# Reshaping a nanobody against a Roadblock/LAMTOR2 protein

A glycine, with no side chain to shield its backbone, sat in a strand at the heart of this binding site, with helices and loops nearby. The target was a Roadblock/LAMTOR2 domain-containing protein from Nitrososphaerota, and the binder was a nanobody. All structures and binding effects described here came from computation, not measurement.

Target sequence: MDFDKLFSDVLNLDPSIRYAAIQNNAGKIITGGFRENVVPILNDEDIQMMHYYASQRWQTRKNIEHKIGPAKYALAEYDKIKRISFPIDEKHLLMVTTEINSDHTNIIARVLELINNSKS

Starting nanobody, numbered sequentially rather than by an antibody scheme: QVQLVESGGGSVQAGGSLRLSCAASGSTDSIKIMGWFRQAPGKEREGVAALRRSVGLTYYANSVKGRFTVSLDNAKNTVYLQMNSLKPEDTALYYCAASEISYIGAGLTLDADYWGQGTQVTVSA

Predicted starting complex, target first:
Amino acid sequence: MDFDKLFSDVLNLDPSIRYAAIQNNAGKIITGGFRENVVPILNDEDIQMMHYYASQRWQTRKNIEHKIGPAKYALAEYDKIKRISFPIDEKHLLMVTTEINSDHTNIIARVLELINNSKS
Amino acid sequence: QVQLVESGGGSVQAGGSLRLSCAASGSTDSIKIMGWFRQAPGKEREGVAALRRSVGLTYYANSVKGRFTVSLDNAKNTVYLQMNSLKPEDTALYYCAASEISYIGAGLTLDADYWGQGTQVTVSA
């Protein structure tokens, strides 16, 4: 899978997308970054901790997948932004951050399609 | 282990064009992102343009979008900055930078591993 291509397609998918990154199971960023001219809310240390905790939360979702099936995505909506996590494969997550006024339902559907198409 | 050498700076009239080059040498296979930064006297260094090598994805500061184009010649390990419709406010020392991490922060920030020495661009009214 070409992670740089997937990242690029996701970041450019919708103008409300602020940030995208692909990480491993330990929270290490493989590729990522902000949309041009986005004013950051979180500093670099905050972003690293965000990725670390995302990997930890995803492990808890895996622990019950044998009973209820694999998680498809997770959404956290804050006052200022939305954060959406997607499993790419057994070892990688996609993290997407959007403006609070985004159409997250549409974004989620389109991102899942991009991930599925990148597996071909 | 990577050296970056800029060239192509100079003086031009407003509305003119310049093309900057940045030749990378050494163990360049590890470089994921190459970019251009600039620093005017009394100001902080700012990102101008950047390019992800693997997919050719380009990024531009709003102040240069539509006027500047970043491009890469992989065979020569050389990144270019074509600067058109130059303005006096583009006057600065222009730096090439390279990162081994495929990550571009907000405001075109890079955790750059390598920096060039800079090339002066001066745009007169």

In the starting model, the binder's CDR3 loop formed backbone hydrogen bonds with target Gly32 and its strand neighbors. CDR2 lay against the target helix carrying Asp4, Phe7 and Ser8, while framework residues reached the target loop at Glu36 and Asn37. This was the first working design.

## L57M/Y103Q

The L57M/Y103Q change sharply decreased the binder's predicted affinity. Binder Leu57, in CDR2, had rested against target Ser8, and Tyr103, in CDR3, had covered target Tyr19, Ile29, Gly32 and Gly33. The variant could not be placed reliably on the target and was dropped. Losing the broad aromatic ring was a plausible cause, but neither substitution was tested alone.

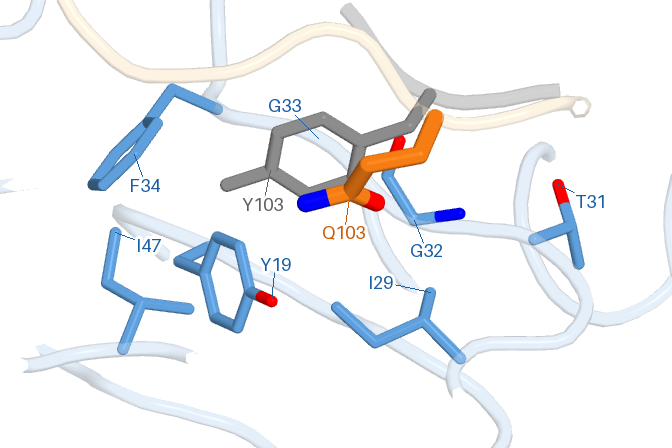
Y103Q, with the old side chain in gray, the new one in orange, and target residues including Tyr19, Ile29 and Gly32 in blue. Each close-up shows one of several predicted models, with close polar atoms joined by dashes; the discussion ignores those that don't recur across predictions.

## G107N

Judged against the working design, G107N conferred no clear change in predicted binding. Gly107 in CDR3 had only grazed target Val38, and asparagine brushed both Val38 and Pro40. There seemed to be room for a side chain but little for it to grip, so glycine stayed.

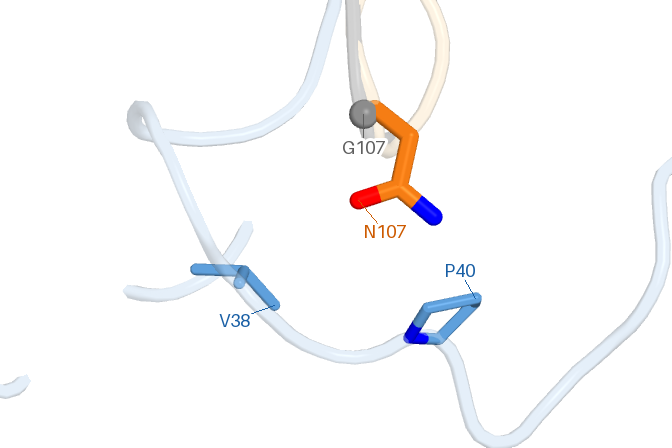
G107N beside target Val38 and Pro40.

## Y59L

With Y59L, the binder ended up binding about as well as before in the model. Leucine at this CDR2 position leaned on target Glu36 as tyrosine had, although binder Asn62 lost its hydrogen bond to target Asn37. The aromatic ring apparently offered little that leucine could not. The substitution was not kept.

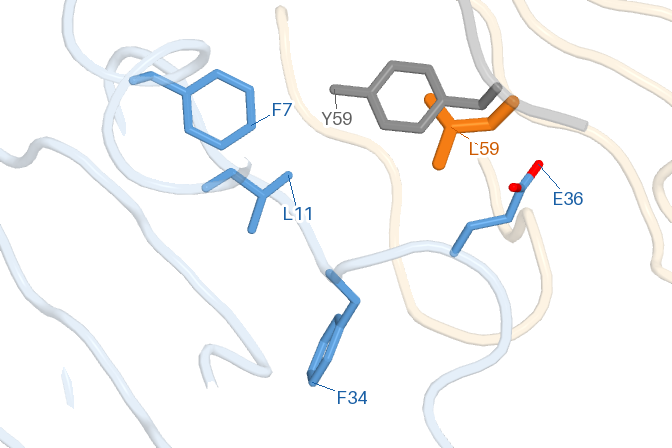
Y59L near target Phe34 and Glu36.

## Y59S

Y59S was predicted to be favorable, and this variant became the working design. Serine scarcely reached target Glu36, against which both tyrosine and leucine had pressed. A small polar side chain may have suited that charged neighbor better than a bulky, largely nonpolar one, though no new contact accounted for the gain.

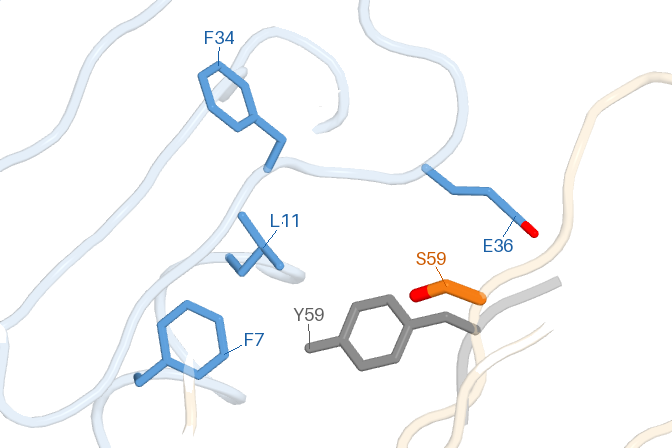
Y59S near target Phe34 and Glu36.

## R52M/T109N

Together, R52M/T109N increased the binder's computed affinity, and both substitutions were carried forward. In CDR2, Arg52 had touched target Phe7 and hydrogen-bonded to the backbone of target Gly32. Methionine gave up that bond and lay against target Asp4 and Phe7. In CDR3, Thr109 had lacked a lasting partner, whereas asparagine hydrogen-bonded to target Asp44.

Binder Leu57 also gained contact with target Phe7, while binder Ser102 lost a hydrogen bond to target Thr31. A nonpolar chain beside a phenyl ring and an amide beside a carboxylate both made chemical sense, but their contributions could not be separated.

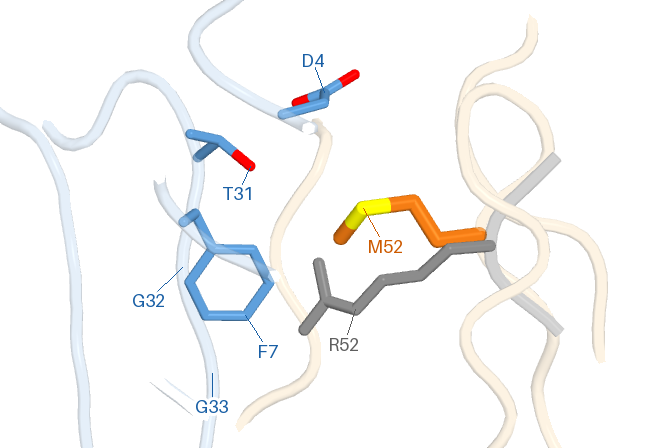
R52M with target Asp4, Phe7 and Gly32.

## Y103W

Compared with the working design, Y103W greatly diminished predicted binding and was discarded. Tryptophan kept tyrosine's contacts with target Ile29 and Gly32, hydrogen-bonded to Tyr19, and extended to Asp44, Ile47 and Gln48. Elsewhere, binder Ala106 shifted from target Phe34 toward Asn43 and Asp44, binder Met52 left target Asp4, and binder Lys65 lost its salt bridge to target Glu36. The larger ring may have won its new contacts by pushing the surrounding interface out of place.

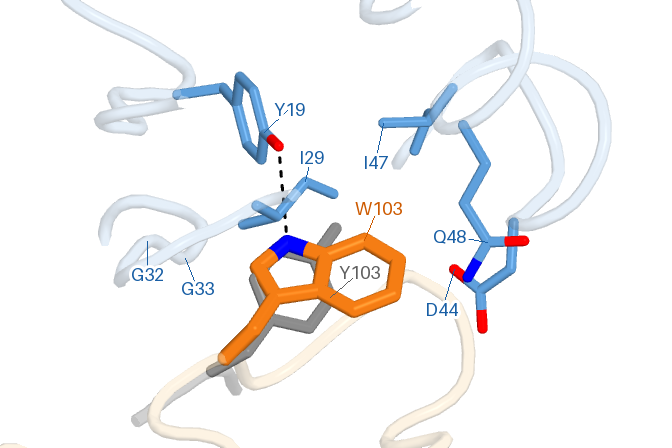
Y103W among target Tyr19, Ile29, Asp44, Ile47 and Gln48.

## S102G

S102G left the binder binding worse in the model, so serine stayed. Glycine preserved this CDR3 position's backbone hydrogen bonds to target Thr31 and Gly32 but lost serine's close fit against Thr31. The salt bridge from binder Lys65 to target Glu36 also disappeared. Removing the side chain probably cost some packing, and may have loosened a segment that paired with the target strand.

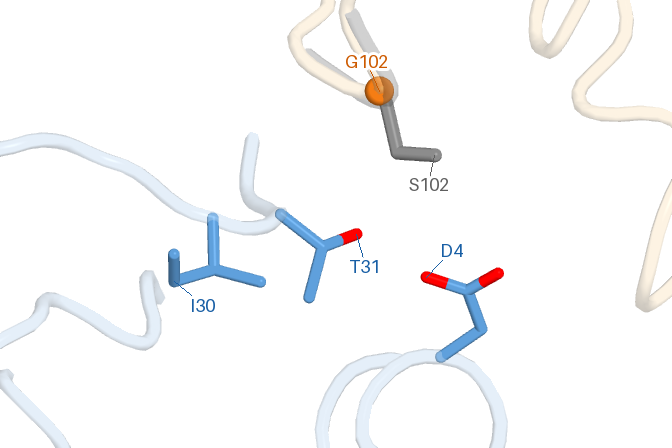
S102G beside target Asp4, Ile30 and Thr31.

## L57F

The predicted effect of L57F was favorable, and it joined the working design. Binder Leu57 had contacted target Phe7, whereas phenylalanine reached Phe7, Leu11 and Gly33, spanning helix and strand. Its flat, nonpolar ring likely filled this hydrophobic patch more completely. Binder Ala106 also gained a backbone hydrogen bond to target Asp44, while binder Tyr103 left target Gly33 and binder Lys65 lost its salt bridge.

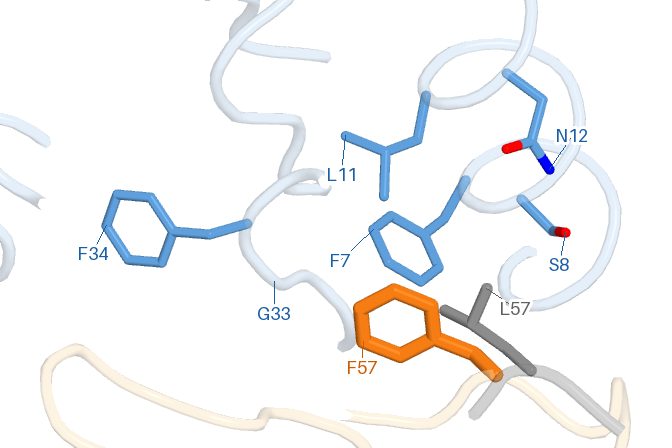
L57F with target Phe7, Leu11 and Gly33.

## F57W

The F57W substitution decreased the binder's expected affinity, and phenylalanine was retained. Tryptophan still met target Phe7 and Leu11 but missed Gly33, which returned to binder Tyr103. Hydrogen bonds formed to target Thr31 and Glu36, yet binder Val55 lost target Ser8, and binder Ala106 and Asn109 each lost a contact with target Asp44. The patch seemed to fit a single ring better than either leucine or the bulkier indole.

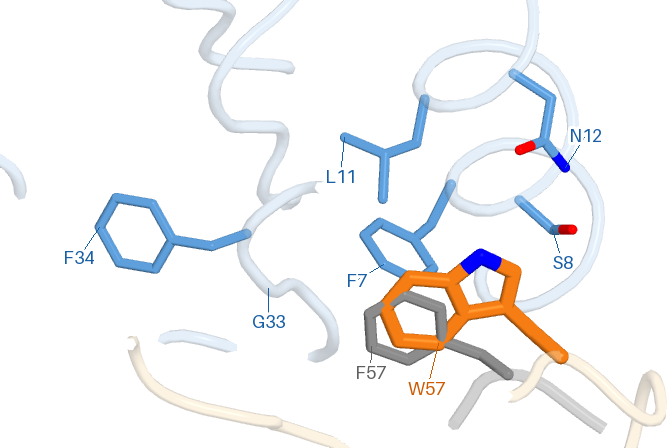
F57W with target Phe7, Leu11 and Gly33.

## V55I

Relative to the working design, V55I conferred weaker predicted binding and was set aside. Val55 in CDR2 had sat against target Asp4 and Ser8, a helical turn apart, while isoleucine met Asp4 and Lys5. Binder Ser54 lost its packing against target Asp4, binder Phe57 left target Gly33, and binder Ala106 lost its bond to target Asp44. One extra carbon may have changed how CDR2 sat on the helix, and new framework contacts with target Glu36 and Asn37 apparently did not compensate.

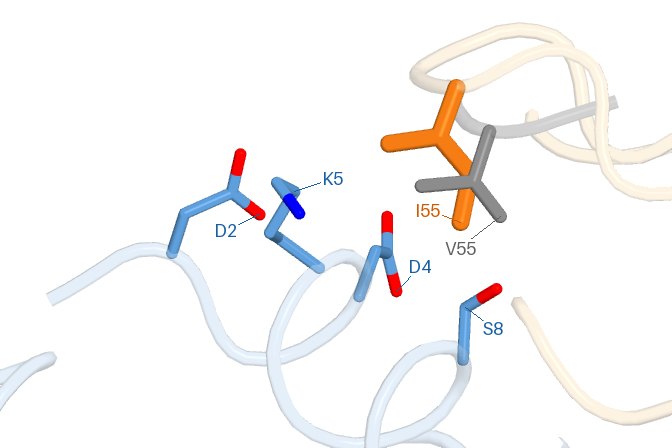
V55I beside target Asp4, Lys5 and Ser8.

## S59Y

As for S59Y, the binder ended up with far worse modelled binding, so serine remained. Ser59 had no persistent target contact by this stage. The restored tyrosine pressed on target Glu36, which also regained a backbone hydrogen bond from binder Tyr60 and a salt bridge from binder Lys65. Meanwhile, binder Val55, Phe57 and Lys65 lost their contacts with target Ser8, Gly33 and Asn37, respectively. Bulk here seemed to favor the Glu36 loop at the expense of CDR2's fit elsewhere.

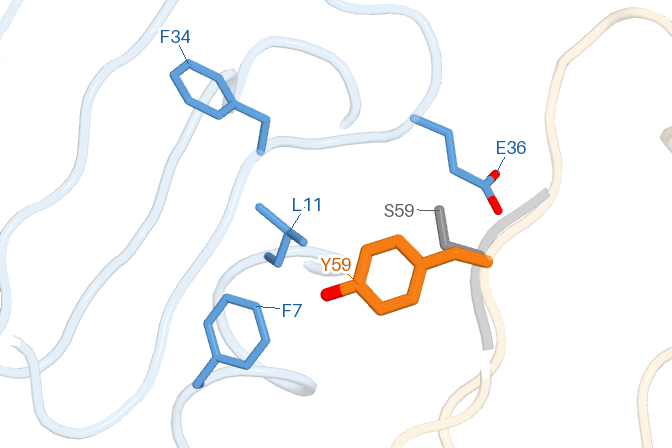
S59Y near target Phe34 and Glu36, with the old binder laid onto the new pose.

## V55I/S59Y

V55I/S59Y was strongly unfavorable in the prediction and was not adopted. Binder Ile55 retained valine's contact with target Asp4 but not Ser8, and binder Tyr59 again leaned on target Glu36. Framework contacts with that loop grew overall, while binder Ser54 lost packing against target Asp4 and binder Phe57 left target Gly33. Neither substitution appeared to relieve the other's disturbance.

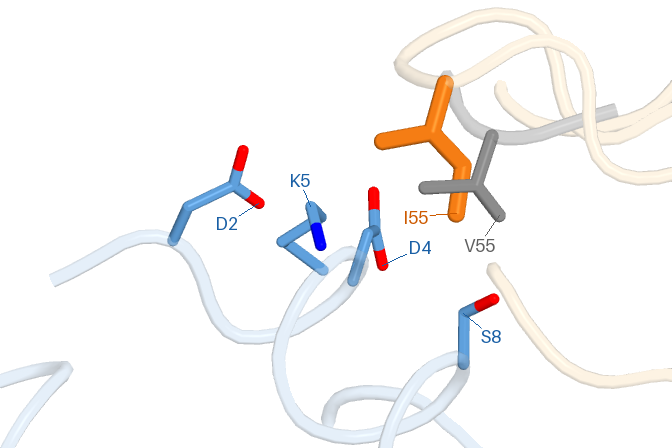
The V55I substitution of V55I/S59Y, with target Asp4, Lys5 and Ser8.

## I104V

The I104V change did not appreciably alter computed affinity, and isoleucine stayed. Both residues made the same backbone-to-backbone hydrogen bond from CDR3 to target Gly32. Because that bond used no side-chain atoms, trimming a carbon plausibly mattered little.

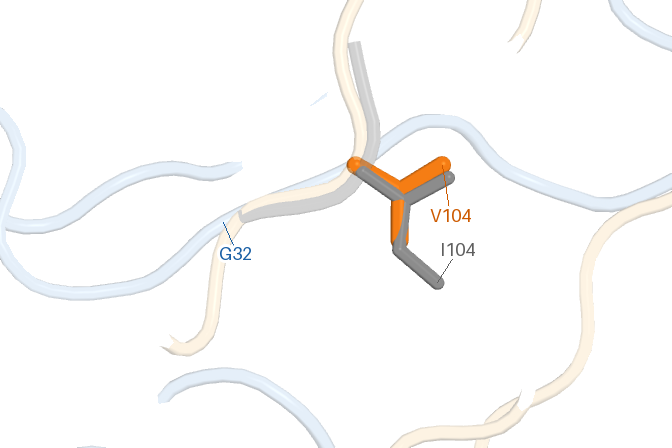
I104V beside target Gly32.

## I101V

Set against the working design, I101V conferred essentially no change in predicted binding and was not kept. Isoleucine and valine at this CDR3 position both merely skimmed target Ile29 and Ile30, suggesting there was little packing to lose.

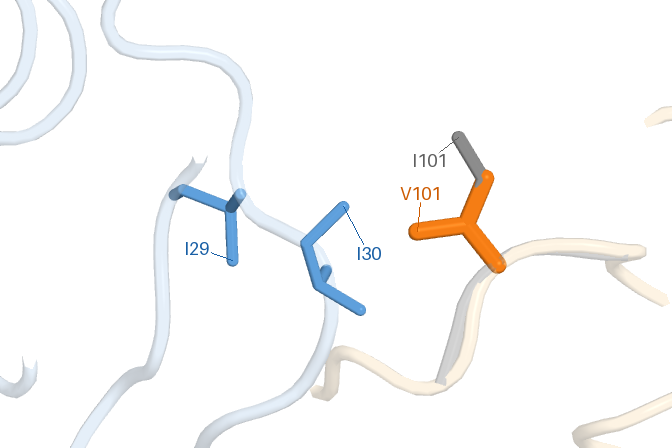
I101V beside target Ile29 and Ile30.

## V55I/I104V

With V55I/I104V, the binder was predicted to bind far worse, and the pair was dropped. Binder Val104 kept the backbone bond to target Gly32, but binder Ile55 missed target Ser8. Binder Phe57 again left target Gly33, while binder Lys65 settled against target Glu36. The loss exceeded that of V55I alone, even though I104V alone had been neutral. The contacts did not explain the extra cost.

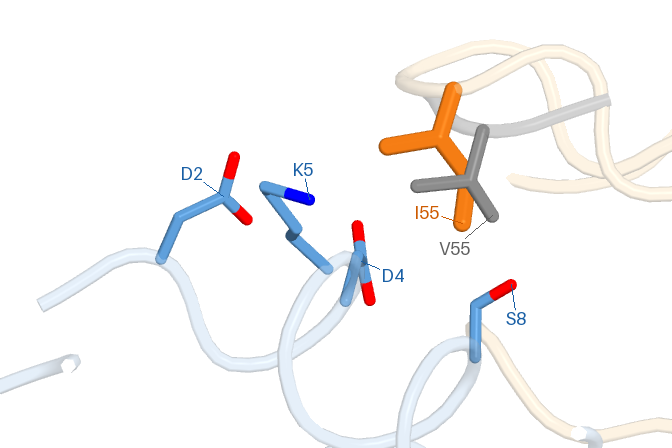
The V55I substitution of V55I/I104V, with target Asp4, Lys5 and Ser8.

## The final design: R52M/L57F/Y59S/T109N

The best design overall was predicted to bind far better than the starting nanobody, with moderate confidence in its modelled interface.

Final sequence: QVQLVESGGGSVQAGGSLRLSCAASGSTDSIKIMGWFRQAPGKEREGVAALMRSVGFTSYANSVKGRFTVSLDNAKNTVYLQMNSLKPEDTALYYCAASEISYIGAGLNLDADYWGQGTQVTVSA

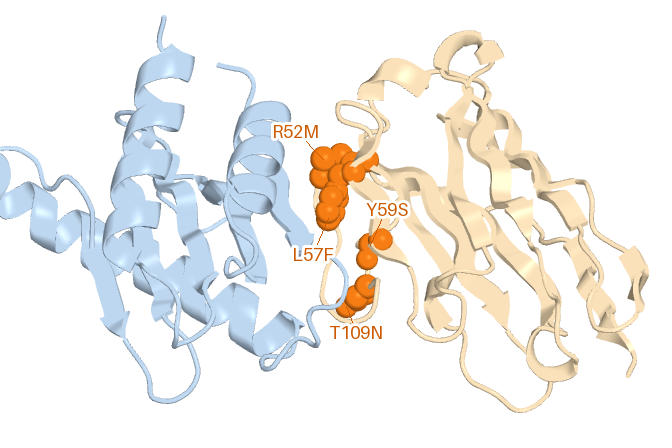
The final complex, with the target in pale blue, the binder in pale orange and the R52M/L57F/Y59S/T109N side chains as orange spheres.

## What this target wanted from a binder

Along the target strand, the predictions favored a CDR3 whose backbone paired with Gly32 through binder positions 102 and 104. Serine was preferred to glycine at 102, and tyrosine at 103 covered target Tyr19 and Ile29. Binder Ala106 rested against target Phe34 and Pro40 and, along with binder Asn109, hydrogen-bonded to target Asp44.

Around target Phe7, the predictions favored nonpolar CDR2 side chains of closely matched size: phenylalanine at 57, valine at 55 and methionine at 52, the last introduced only together with Asn109. Binder Ser54 supplied a hydrogen bond to target Asp4, and binder position 59 did best as a small, polar serine.

The predictions disfavored extra bulk in the binder, namely tryptophan at 57 or 103, isoleucine at 55 and tyrosine at 59. Added contacts with target Glu36 repeatedly came with weaker predicted binding when CDR2 lost its hold on target Ser8 and Gly33.